The target is a cold shock domain-containing protein from Pseudomonas.

Target sequence: MNDLLQGRVAWFDTDQAFGCILGANGVSFLLQGRHLLDPGTPPCRGQVYQFKPVYRKNAWWALQASPLLPLPDELTVGVPDDHPN

Starting nanobody, numbered sequentially along the chain: DVQLVESGGGLVQAGGSLRLSCAASGFTVGTSPIYWGRQAPGKGREWVSDIAPGVDYTYYASSVKGRFTISRDNAKNTLYLQMNNLKPEDTALYYCVKYSVRGGDWFEVWGQGTQVTVSS

A model of the two together, with the target as the first chain:
Amino acid sequence: MNDLLQGRVAWFDTDQAFGCILGANGVSFLLQGRHLLDPGTPPCRGQVYQFKPVYRKNAWWALQASPLLPLPDELTVGVPDDHPN
Amino acid sequence: DVQLVESGGGLVQAGGSLRLSCAASGFTVGTSPIYWGRQAPGKGREWVSDIAPGVDYTYYASSVKGRFTISRDNAKNTLYLQMNNLKPEDTALYYCVKYSVRGGDWFEVWGQGTQVTVSS
Repeated sequence: MNDLLQGRVAWFDTDQAFGCILGANGVSFLLQGRHLLDPGTPPCRGQVYQFKPVYRKNAWWALQASPLLPLPDELTVGVPDDHPN
Repeated sequence: DVQLVESGGGLVQAGGSLRLSCAASGFTVGTSPIYWGRQAPGKGREWVSDIAPGVDYTYYASSVKGRFTISRDNAKNTLYLQMNNLKPEDTALYYCVKYSVRGGDWFEVWGQGTQVTVSS
């Protein structure tokens, strides 16, 4: 399962660095702070995230999670950092 | 159909305890993000507590931490809120909420709520 999924942050406890994403497919994914690509910007409820789904210990987890923002028309060249454009 | 039915509210003296229930149908409580919220008269909605799907992790608003305990019973498909050392400021309509998605749209499904009134 190397395909990326999208979902919305249901909640994130910044003190314990633990939260939950509801995937667009209706599946819930657990999220730990160490699984964020940018841990300095904690997730907020309602934000759309992209992540790698991993199943272990009877639960789904969101790994390599990063925010996915709508692209304004004048900023389409500012796509995510992990590709050249 | 997703349905949430809260019960267990009532009138209680300050310092007392109540246990609220949220009976769920149309989905499995243990695998969905679901939480307790409350709304005091004339106030906006306030988040109270979440429980993580699939694991034993709970998360509380600072105003209730140490007094309230969220839990679930997967066999009964029911979410619980144990409220101890109740205070008049806990007076509110308490409701459970399910995070949901359909056709790419994110939304919340709410129960009708159960009233908790704490008198001095």

All structures and outcomes here are computed, so each verdict comes from a prediction model and none from an experiment.

## Mutant 1

Q: What happens when the nanobody takes Asp50Phe and Ala52Lys, both in CDR2?

A: It ranks far lower than the starting design, which remains the running best. Both original residues rest against the target's Trp11, and Asp50 also hydrogen-bonds to it. Phenylalanine cannot make that bond, and both new side chains are larger, so they may crowd the indole ring. This is an inference, as the model finds no reliable placement for the mutant.

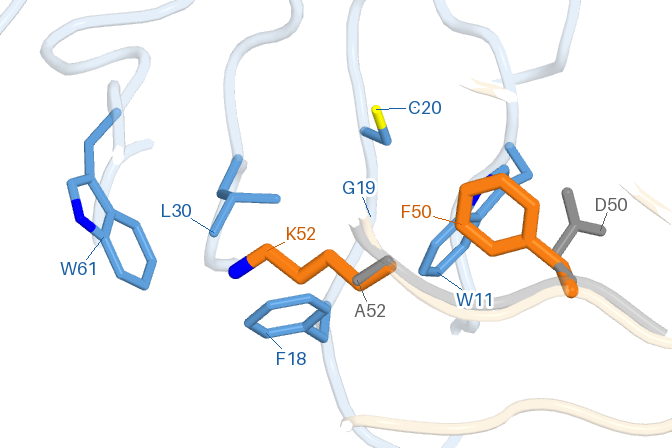
Asp50Phe and Ala52Lys overlaid on the earlier pose, with old side chains gray, new ones orange, and target residues, including Trp11 and Phe18, blue. The close-ups each come from a single predicted structure, whose polar contacts are dashed; the text goes by what most predictions agree on, which may be fewer bonds.

## Mutant 2

Q: How does Pro33Ala in CDR1 fare with Tyr99Asp in CDR3?

A: By the model, this mutant is far less likely to bind. The binder's Pro33 nestles among target residues Ala10, Cys20, Leu22 and Ser28. Its Tyr99 lies against the target's Ala10 and Arg45, hydrogen-bonding to Arg45 and to the Ala10 backbone. The new contacts are uncertain, but both replacements are smaller and probably leave these surfaces poorly covered.

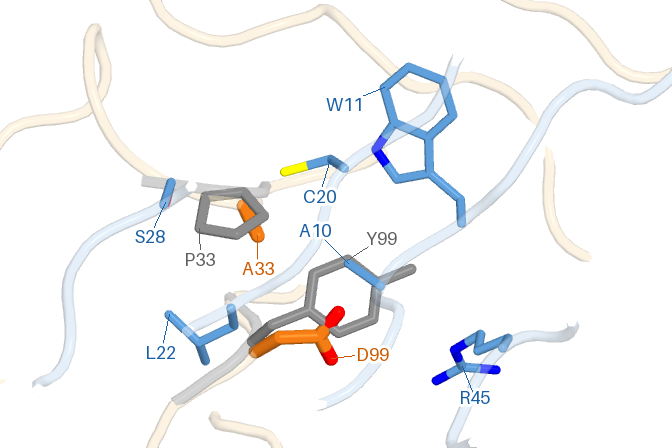
Pro33Ala and Tyr99Asp overlaid on the earlier pose, near target residues Ala10, Cys20, Leu22 and Arg45.

## Mutant 3

Q: Where does Tyr35Leu in CDR1, with Asp50Glu in CDR2, place the design?

A: It ranks lower, with no dependable pose. The binder's Tyr35 only grazes the target's Arg45, whereas Asp50 bonds to the target's Trp11. Glutamate keeps the charge but reaches one carbon farther, which could misalign that hydrogen bond. Losing the aromatic ring at position 35 may also matter.

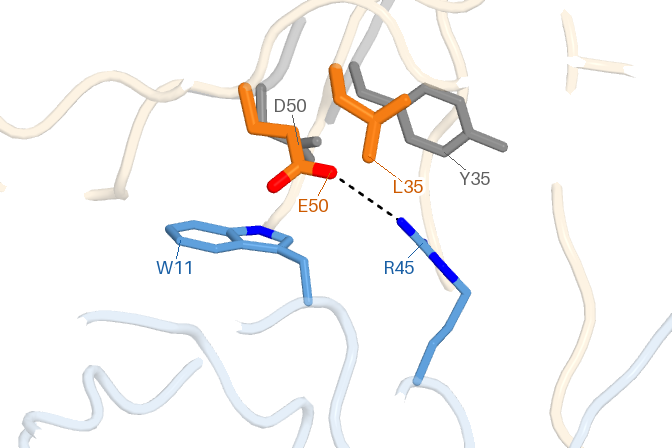
Tyr35Leu and Asp50Glu with target residues Trp11 and Arg45.

## Mutant 4

Q: What follows from Asp50Leu in CDR2 and Tyr99Phe in CDR3?

A: The model judges binding less likely. Both mutations roughly preserve size while removing polar groups from residues that hydrogen-bond to the target's Trp11, Ala10 and Arg45. Shape alone may be insufficient at one or both positions, though the mutant's own contacts are unresolved.

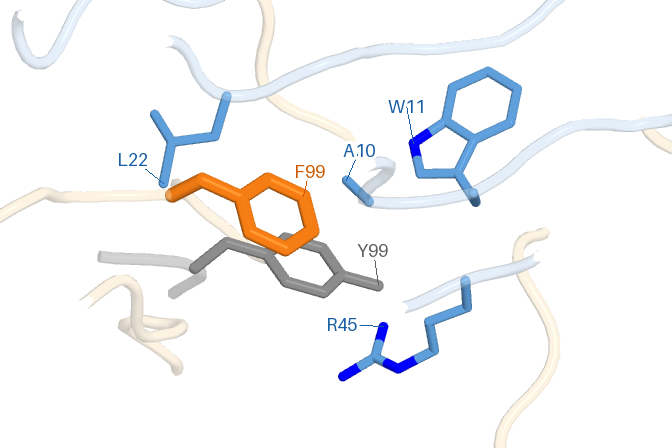
Tyr99Phe with target residues Ala10, Trp11, Leu22 and Arg45.

## Mutant 5

Q: How does Ala52Val in CDR2, paired with Tyr99Asp in CDR3, compare with the running best?

A: The pair ranks far lower and cannot be placed with confidence. Valine adds a branch where the binder's small Ala52 meets the target's Trp11. Aspartate might seem a natural partner for the target's Arg45, but it is probably too short to reproduce tyrosine's contacts with both Arg45 and Ala10.

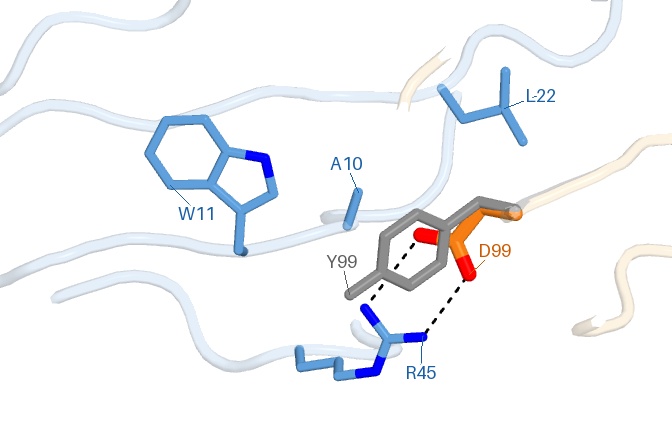
Tyr99Asp beside target residues Ala10, Trp11, Leu22 and Arg45.

## Mutant 6

Q: What do two aspartates, Thr31Asp in CDR1 and Tyr99Asp in CDR3, do?

A: Predicted binding becomes far less likely. The binder's Thr31 bonds to the target's Ser28 through its backbone, which aspartate could in principle also do. Every mutant carrying Tyr99Asp has fallen steeply, casting suspicion on the loss of tyrosine, but that mutation is never tested alone and no clear pose emerges here.

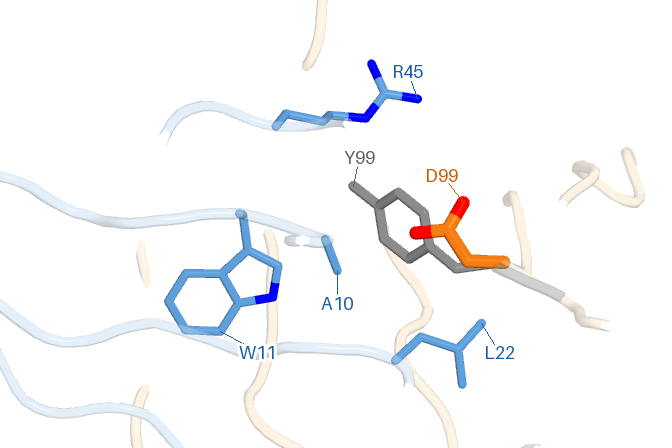
Tyr99Asp overlaid on the earlier pose, near target residues Ala10 and Arg45.

## Mutant 7

Q: What is the effect of Pro53Arg in CDR2 with Trp106Met in CDR3?

A: The design ranks far lower. The binder's Pro53 fits against a largely nonpolar target patch of Cys20, Ser28 and Leu30, while Trp106 leans on the target's Arg8. With no trustworthy new pose, the plausible reading is that a long, charged arginine suits that patch poorly, or that methionine cannot replace tryptophan's broad face.

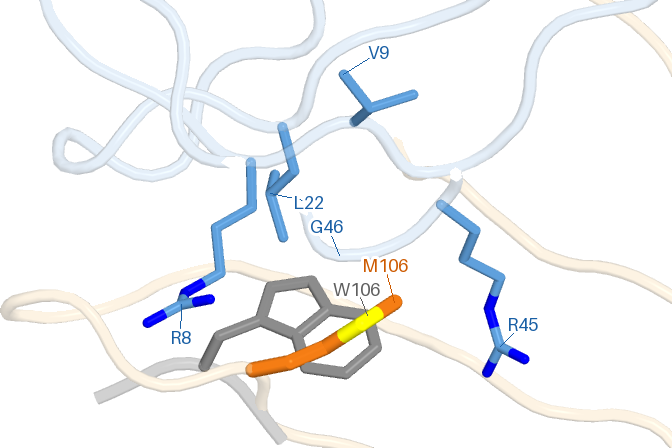
Trp106Met overlaid on the earlier pose, near target residues Arg8, Val9 and Leu22.

## Mutant 8

Q: How does the nanobody respond to Tyr57Val in CDR2 and Ser100Arg in CDR3?

A: It is far less likely to bind, according to the model, which settles on no firm arrangement. The binder's Tyr57 touches the target's Trp11, Gln16 and Phe18 and hydrogen-bonds to Asp13. Valine has neither the ring nor the hydroxyl for this role. Arginine also adds bulk and charge where Ser100 merely brushes the target's Leu22.

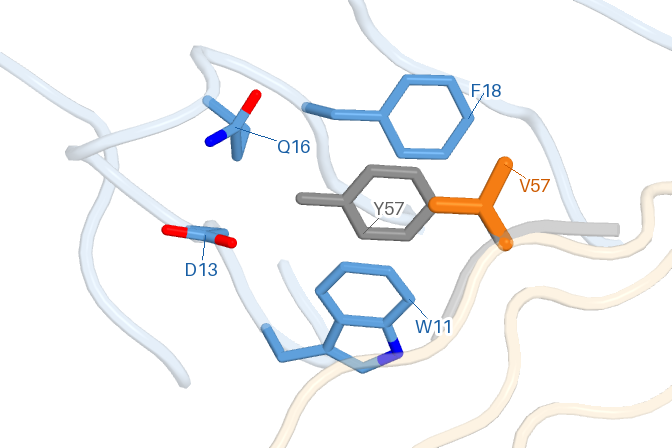
Tyr57Val overlaid on the earlier pose, with target residues Trp11, Asp13, Gln16 and Phe18.

## Mutant 9

Q: Where do Tyr59Phe in CDR2 and Tyr99Ser in CDR3 leave the design?

A: Far lower in rank than the running best. The binder's Tyr59 sits against the target's Trp11 and Asp13, and phenylalanine retains its ring. Serine is the more drastic change, since its hydroxyl probably falls short of the target's Ala10 and Arg45. The predicted complex is too uncertain to confirm this.

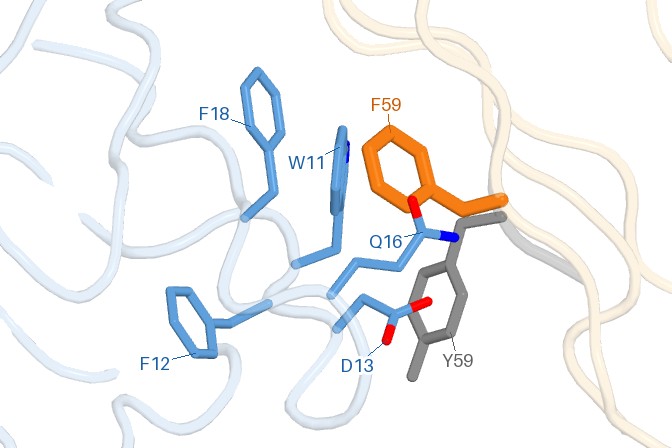
Tyr59Phe with target residues Trp11, Phe12 and Asp13.

## Mutant 10

Q: What comes of Asp50Phe in CDR2 together with Glu108Gln in CDR3?

A: This mutant ranks far lower and lacks a reliable pose. The binder's Glu108 forms a salt bridge with the target's Arg45, which neutral glutamine cannot maintain. Phenylalanine at position 50 has no group to accept the hydrogen bond from the target's Trp11. Either loss could contribute.

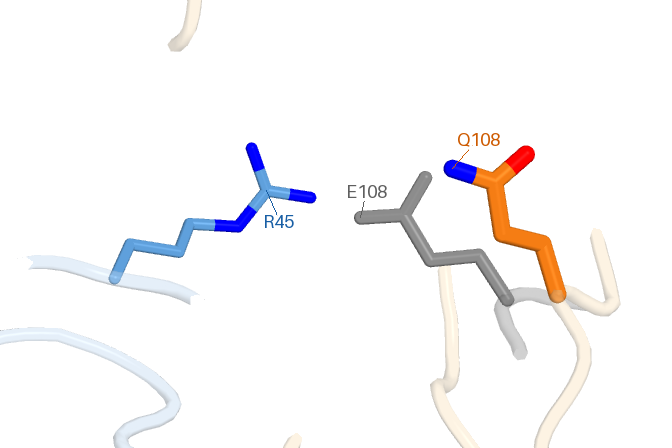
Glu108Gln overlaid on the earlier pose, beside the target's Arg45.

## Mutant 11

Q: How do Tyr57Ala in CDR2 and Tyr99His in CDR3 affect the prediction?

A: They make modelled binding far less likely and leave the new contacts undetermined. Alanine removes the ring that meets the target's aromatic Trp11 and Phe18, along with the hydroxyl that bonds to Asp13. Histidine is aromatic and polar, but it is shorter than tyrosine and may not span the target's Ala10 and Arg45.

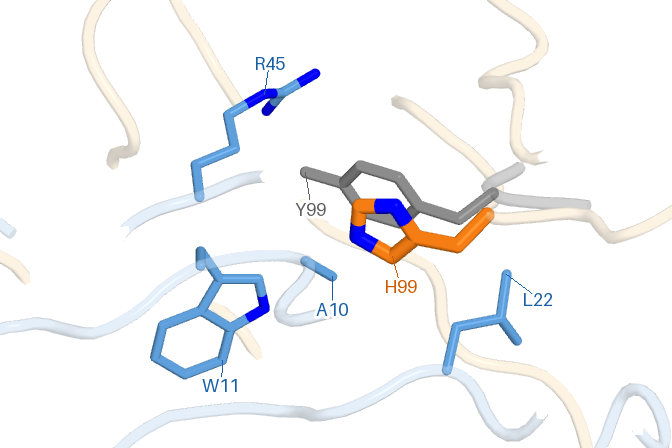
Tyr99His with target residues Ala10, Trp11, Leu22 and Arg45.

## Mutant 12

Q: What about Asp50Ser and Val55Ile, both in CDR2?

A: Together they rank far lower. The binder's Val55 touches the target's Leu30, and isoleucine stays hydrophobic while needing more room. Serine shortens and neutralizes the side chain that bonds to the target's Trp11. No convincing pose separates these effects, although every mutant replacing Asp50 has lost ground.

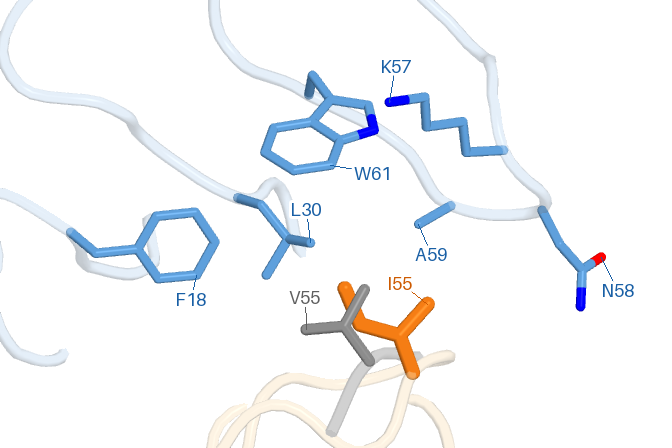
Val55Ile with target residues Phe18, Leu30 and Ala59.

## Mutant 13

Q: How does Gly30Asn in CDR1 do alongside Ser100Met in CDR3?

A: The model finds it far less likely to bind, and the starting design is still the running best. The binder's Gly30 has no consistent target contact, Ser100 only skims the target's Leu22, and the mutant's placement is unclear. Contacts do not explain the drop, though altered loop shape is one possibility.

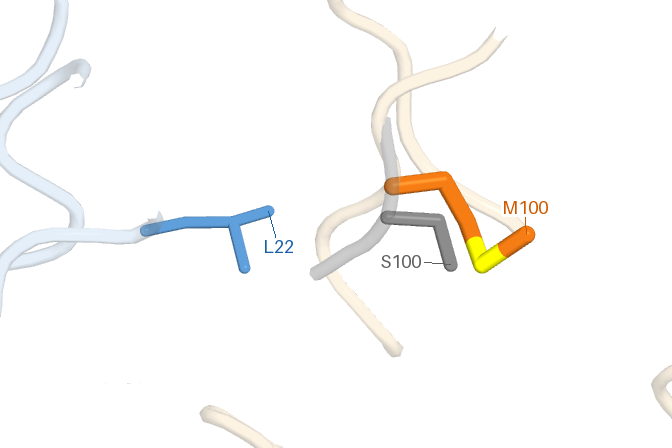
Ser100Met beside the target's Leu22.

## Mutant 14

Q: What results from Tyr59Arg in CDR2 and Phe107Tyr in CDR3?

A: The mutant ranks far higher and becomes the running best, carrying both mutations forward. Arg59 lies against the target's Trp11 and Asp13, as tyrosine did. A positive charge may suit this site, next to an aromatic ring and an acid, although no salt bridge is seen.

Binder position 107 makes no lasting target contact before or after, but an indirect contribution cannot be excluded. The gain comes even though the binder's Asp50 loses its hydrogen bond to Trp11, so that particular bond appears dispensable here.

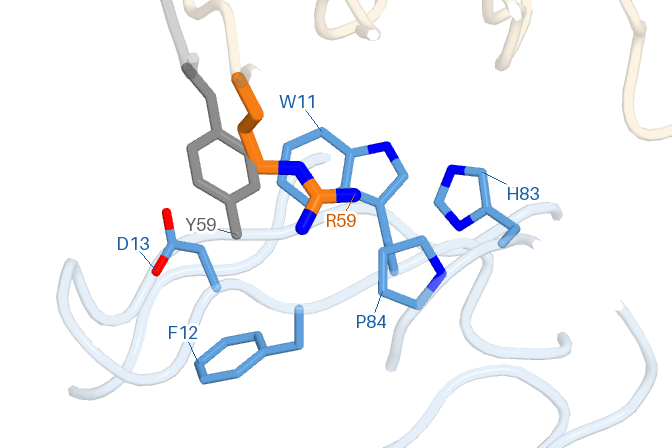
Tyr59Arg with target residues Trp11, Asp13, His83 and Pro84.

## Mutant 15

Q: What happens with Arg59Tyr in CDR2 and Arg102Val in CDR3?

A: The design ranks far lower than the running best and loses its well-defined pose. Restoring tyrosine removes the positive charge beside the target's Trp11 and Asp13, while the binder's Tyr107 stays. This supports a role for Arg59 without proving it, because Arg102, despite having no regular target contact, could influence its own loop.

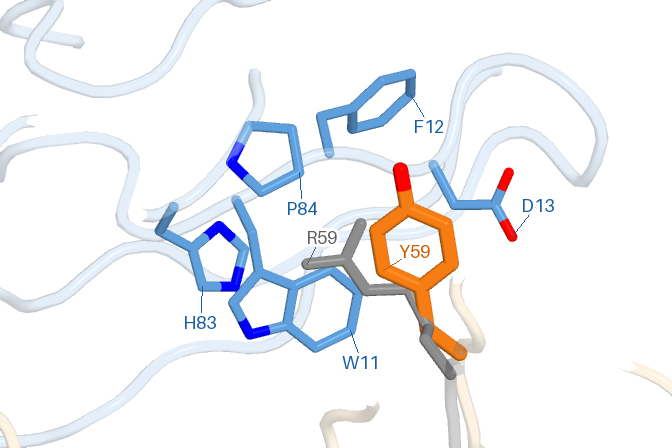
Arg59Tyr with target residues Trp11, Asp13, His83 and Pro84.

## Mutant 16

Q: How does Tyr35Ser in CDR1 combine with Glu108Trp in CDR3?

A: Binding is less likely by the model, so neither mutation is kept. In the running best, Tyr35 rests on the target's His83, a contact serine gives up. Trp108 spreads over the target's Arg45, Gly78, Val79 and Pro80, and the binder's Trp110 also reaches Pro80. Removing Glu108 relieves a close approach to the target's like-charged Asp81 but sacrifices the Arg45 salt bridge.

Elsewhere, the binder's Pro33 parts from target residues Leu22 and Ser28, and its Val101 from Ala24. The added packing apparently fails to repay these losses.

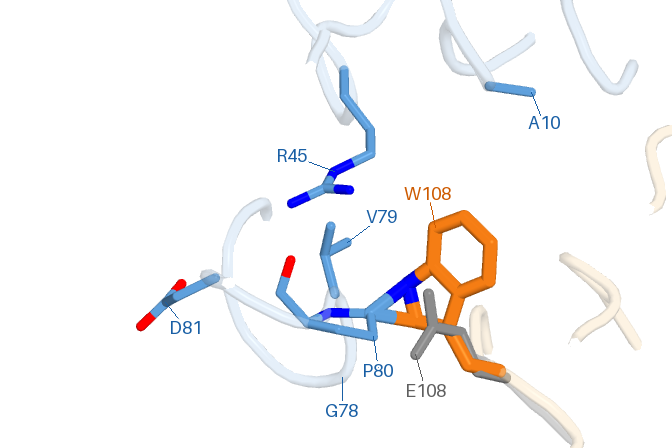
Glu108Trp with target residues Arg45, Gly78, Val79, Pro80 and Asp81.

## Mutant 17

Q: Where do Thr31His in CDR1 and Gly54Asn in CDR2 put the nanobody?

A: It ranks higher, and both mutations join the running best. His31 preserves the backbone hydrogen bond to the target's Ser28. Gly54 lightly touches the target's Asn58 and Ala59, and Asn54 is just as peripheral, near Ser28 and Ala59. The binder's Pro33 loses its contact with Ser28. These small shifts do not account for the gain.

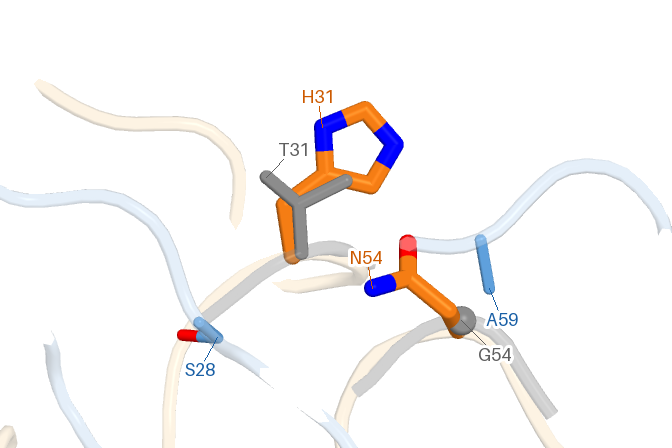
Thr31His and Gly54Asn with target residues Ser28 and Ala59.

## Mutant 18

Q: What is the outcome of His31Ser in CDR1 with Ser100Leu in CDR3?

A: The pair ranks far lower and is not retained. Ser31 keeps the backbone bond to the target's Ser28, and Leu100, like serine, hardly reaches the target's Leu22. The binder's Pro33 loses its packing against Leu22, while its Arg59 gains a hydrogen bond to the backbone of the target's Asn85.

The contacts explain little of so large a fall. Arginine, methionine and leucine at position 100 all accompany steep drops, which suggests that the loop prefers a small residue there, although each comes with another mutation.

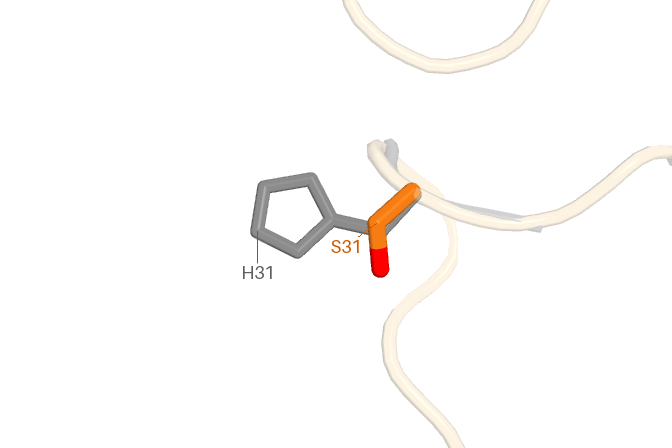
His31Ser, with no target residue near enough to be drawn.

## What the predictions favor

The best design overall is mutant 17, which ranks far higher than the start and carries Thr31His, Gly54Asn, Tyr59Arg and Phe107Tyr.

Final sequence: DVQLVESGGGLVQAGGSLRLSCAASGFTVGHSPIYWGRQAPGKGREWVSDIAPNVDYTRYASSVKGRFTISRDNAKNTLYLQMNNLKPEDTALYYCVKYSVRGGDWYEVWGQGTQVTVSS

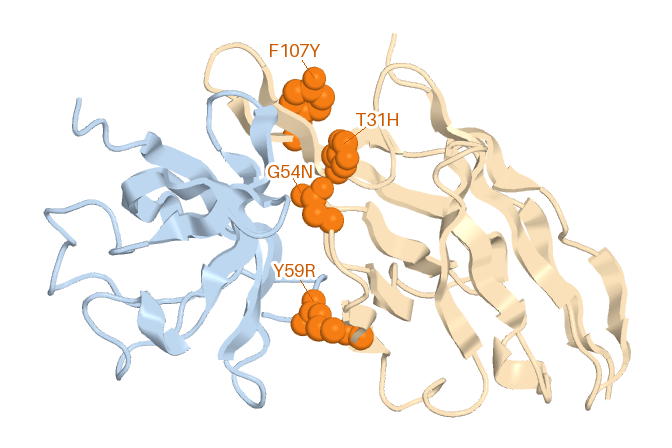
The whole final complex, with the target pale blue, the binder pale orange and side chains that differ from the start as orange spheres.

In this confidently predicted interface, CDR2 surrounds the target's Trp11. The predictions favor aspartate at binder position 50, a small alanine at 52, tyrosine at 57 to reach the target's Phe18 and bond to Asp13, and probably arginine at 59. The binder's Asp50 and framework Trp47 also hydrogen-bond to the target's His83, with Tyr35 packed against it.

Compact nonpolar residues, the binder's Pro33, Pro53, Val55 and Val101, cover the target surface around Cys20, Leu22 and Leu30. In CDR3, the rings of Tyr99 and Trp106 meet the target's Arg8 and Leu22, while acidic Glu108 pairs with Arg45. Tyr99 no longer shows its starting hydrogen bonds, so its packing may be the more durable contribution. His31 holds the target's Ser28 through its backbone.

The predictions disfavor designs that shrink the interface aromatics, replace the acids at 50 and 108, or add bulk at 52, 53 or 100. Because all mutations come in pairs, these preferences for individual positions remain inferences.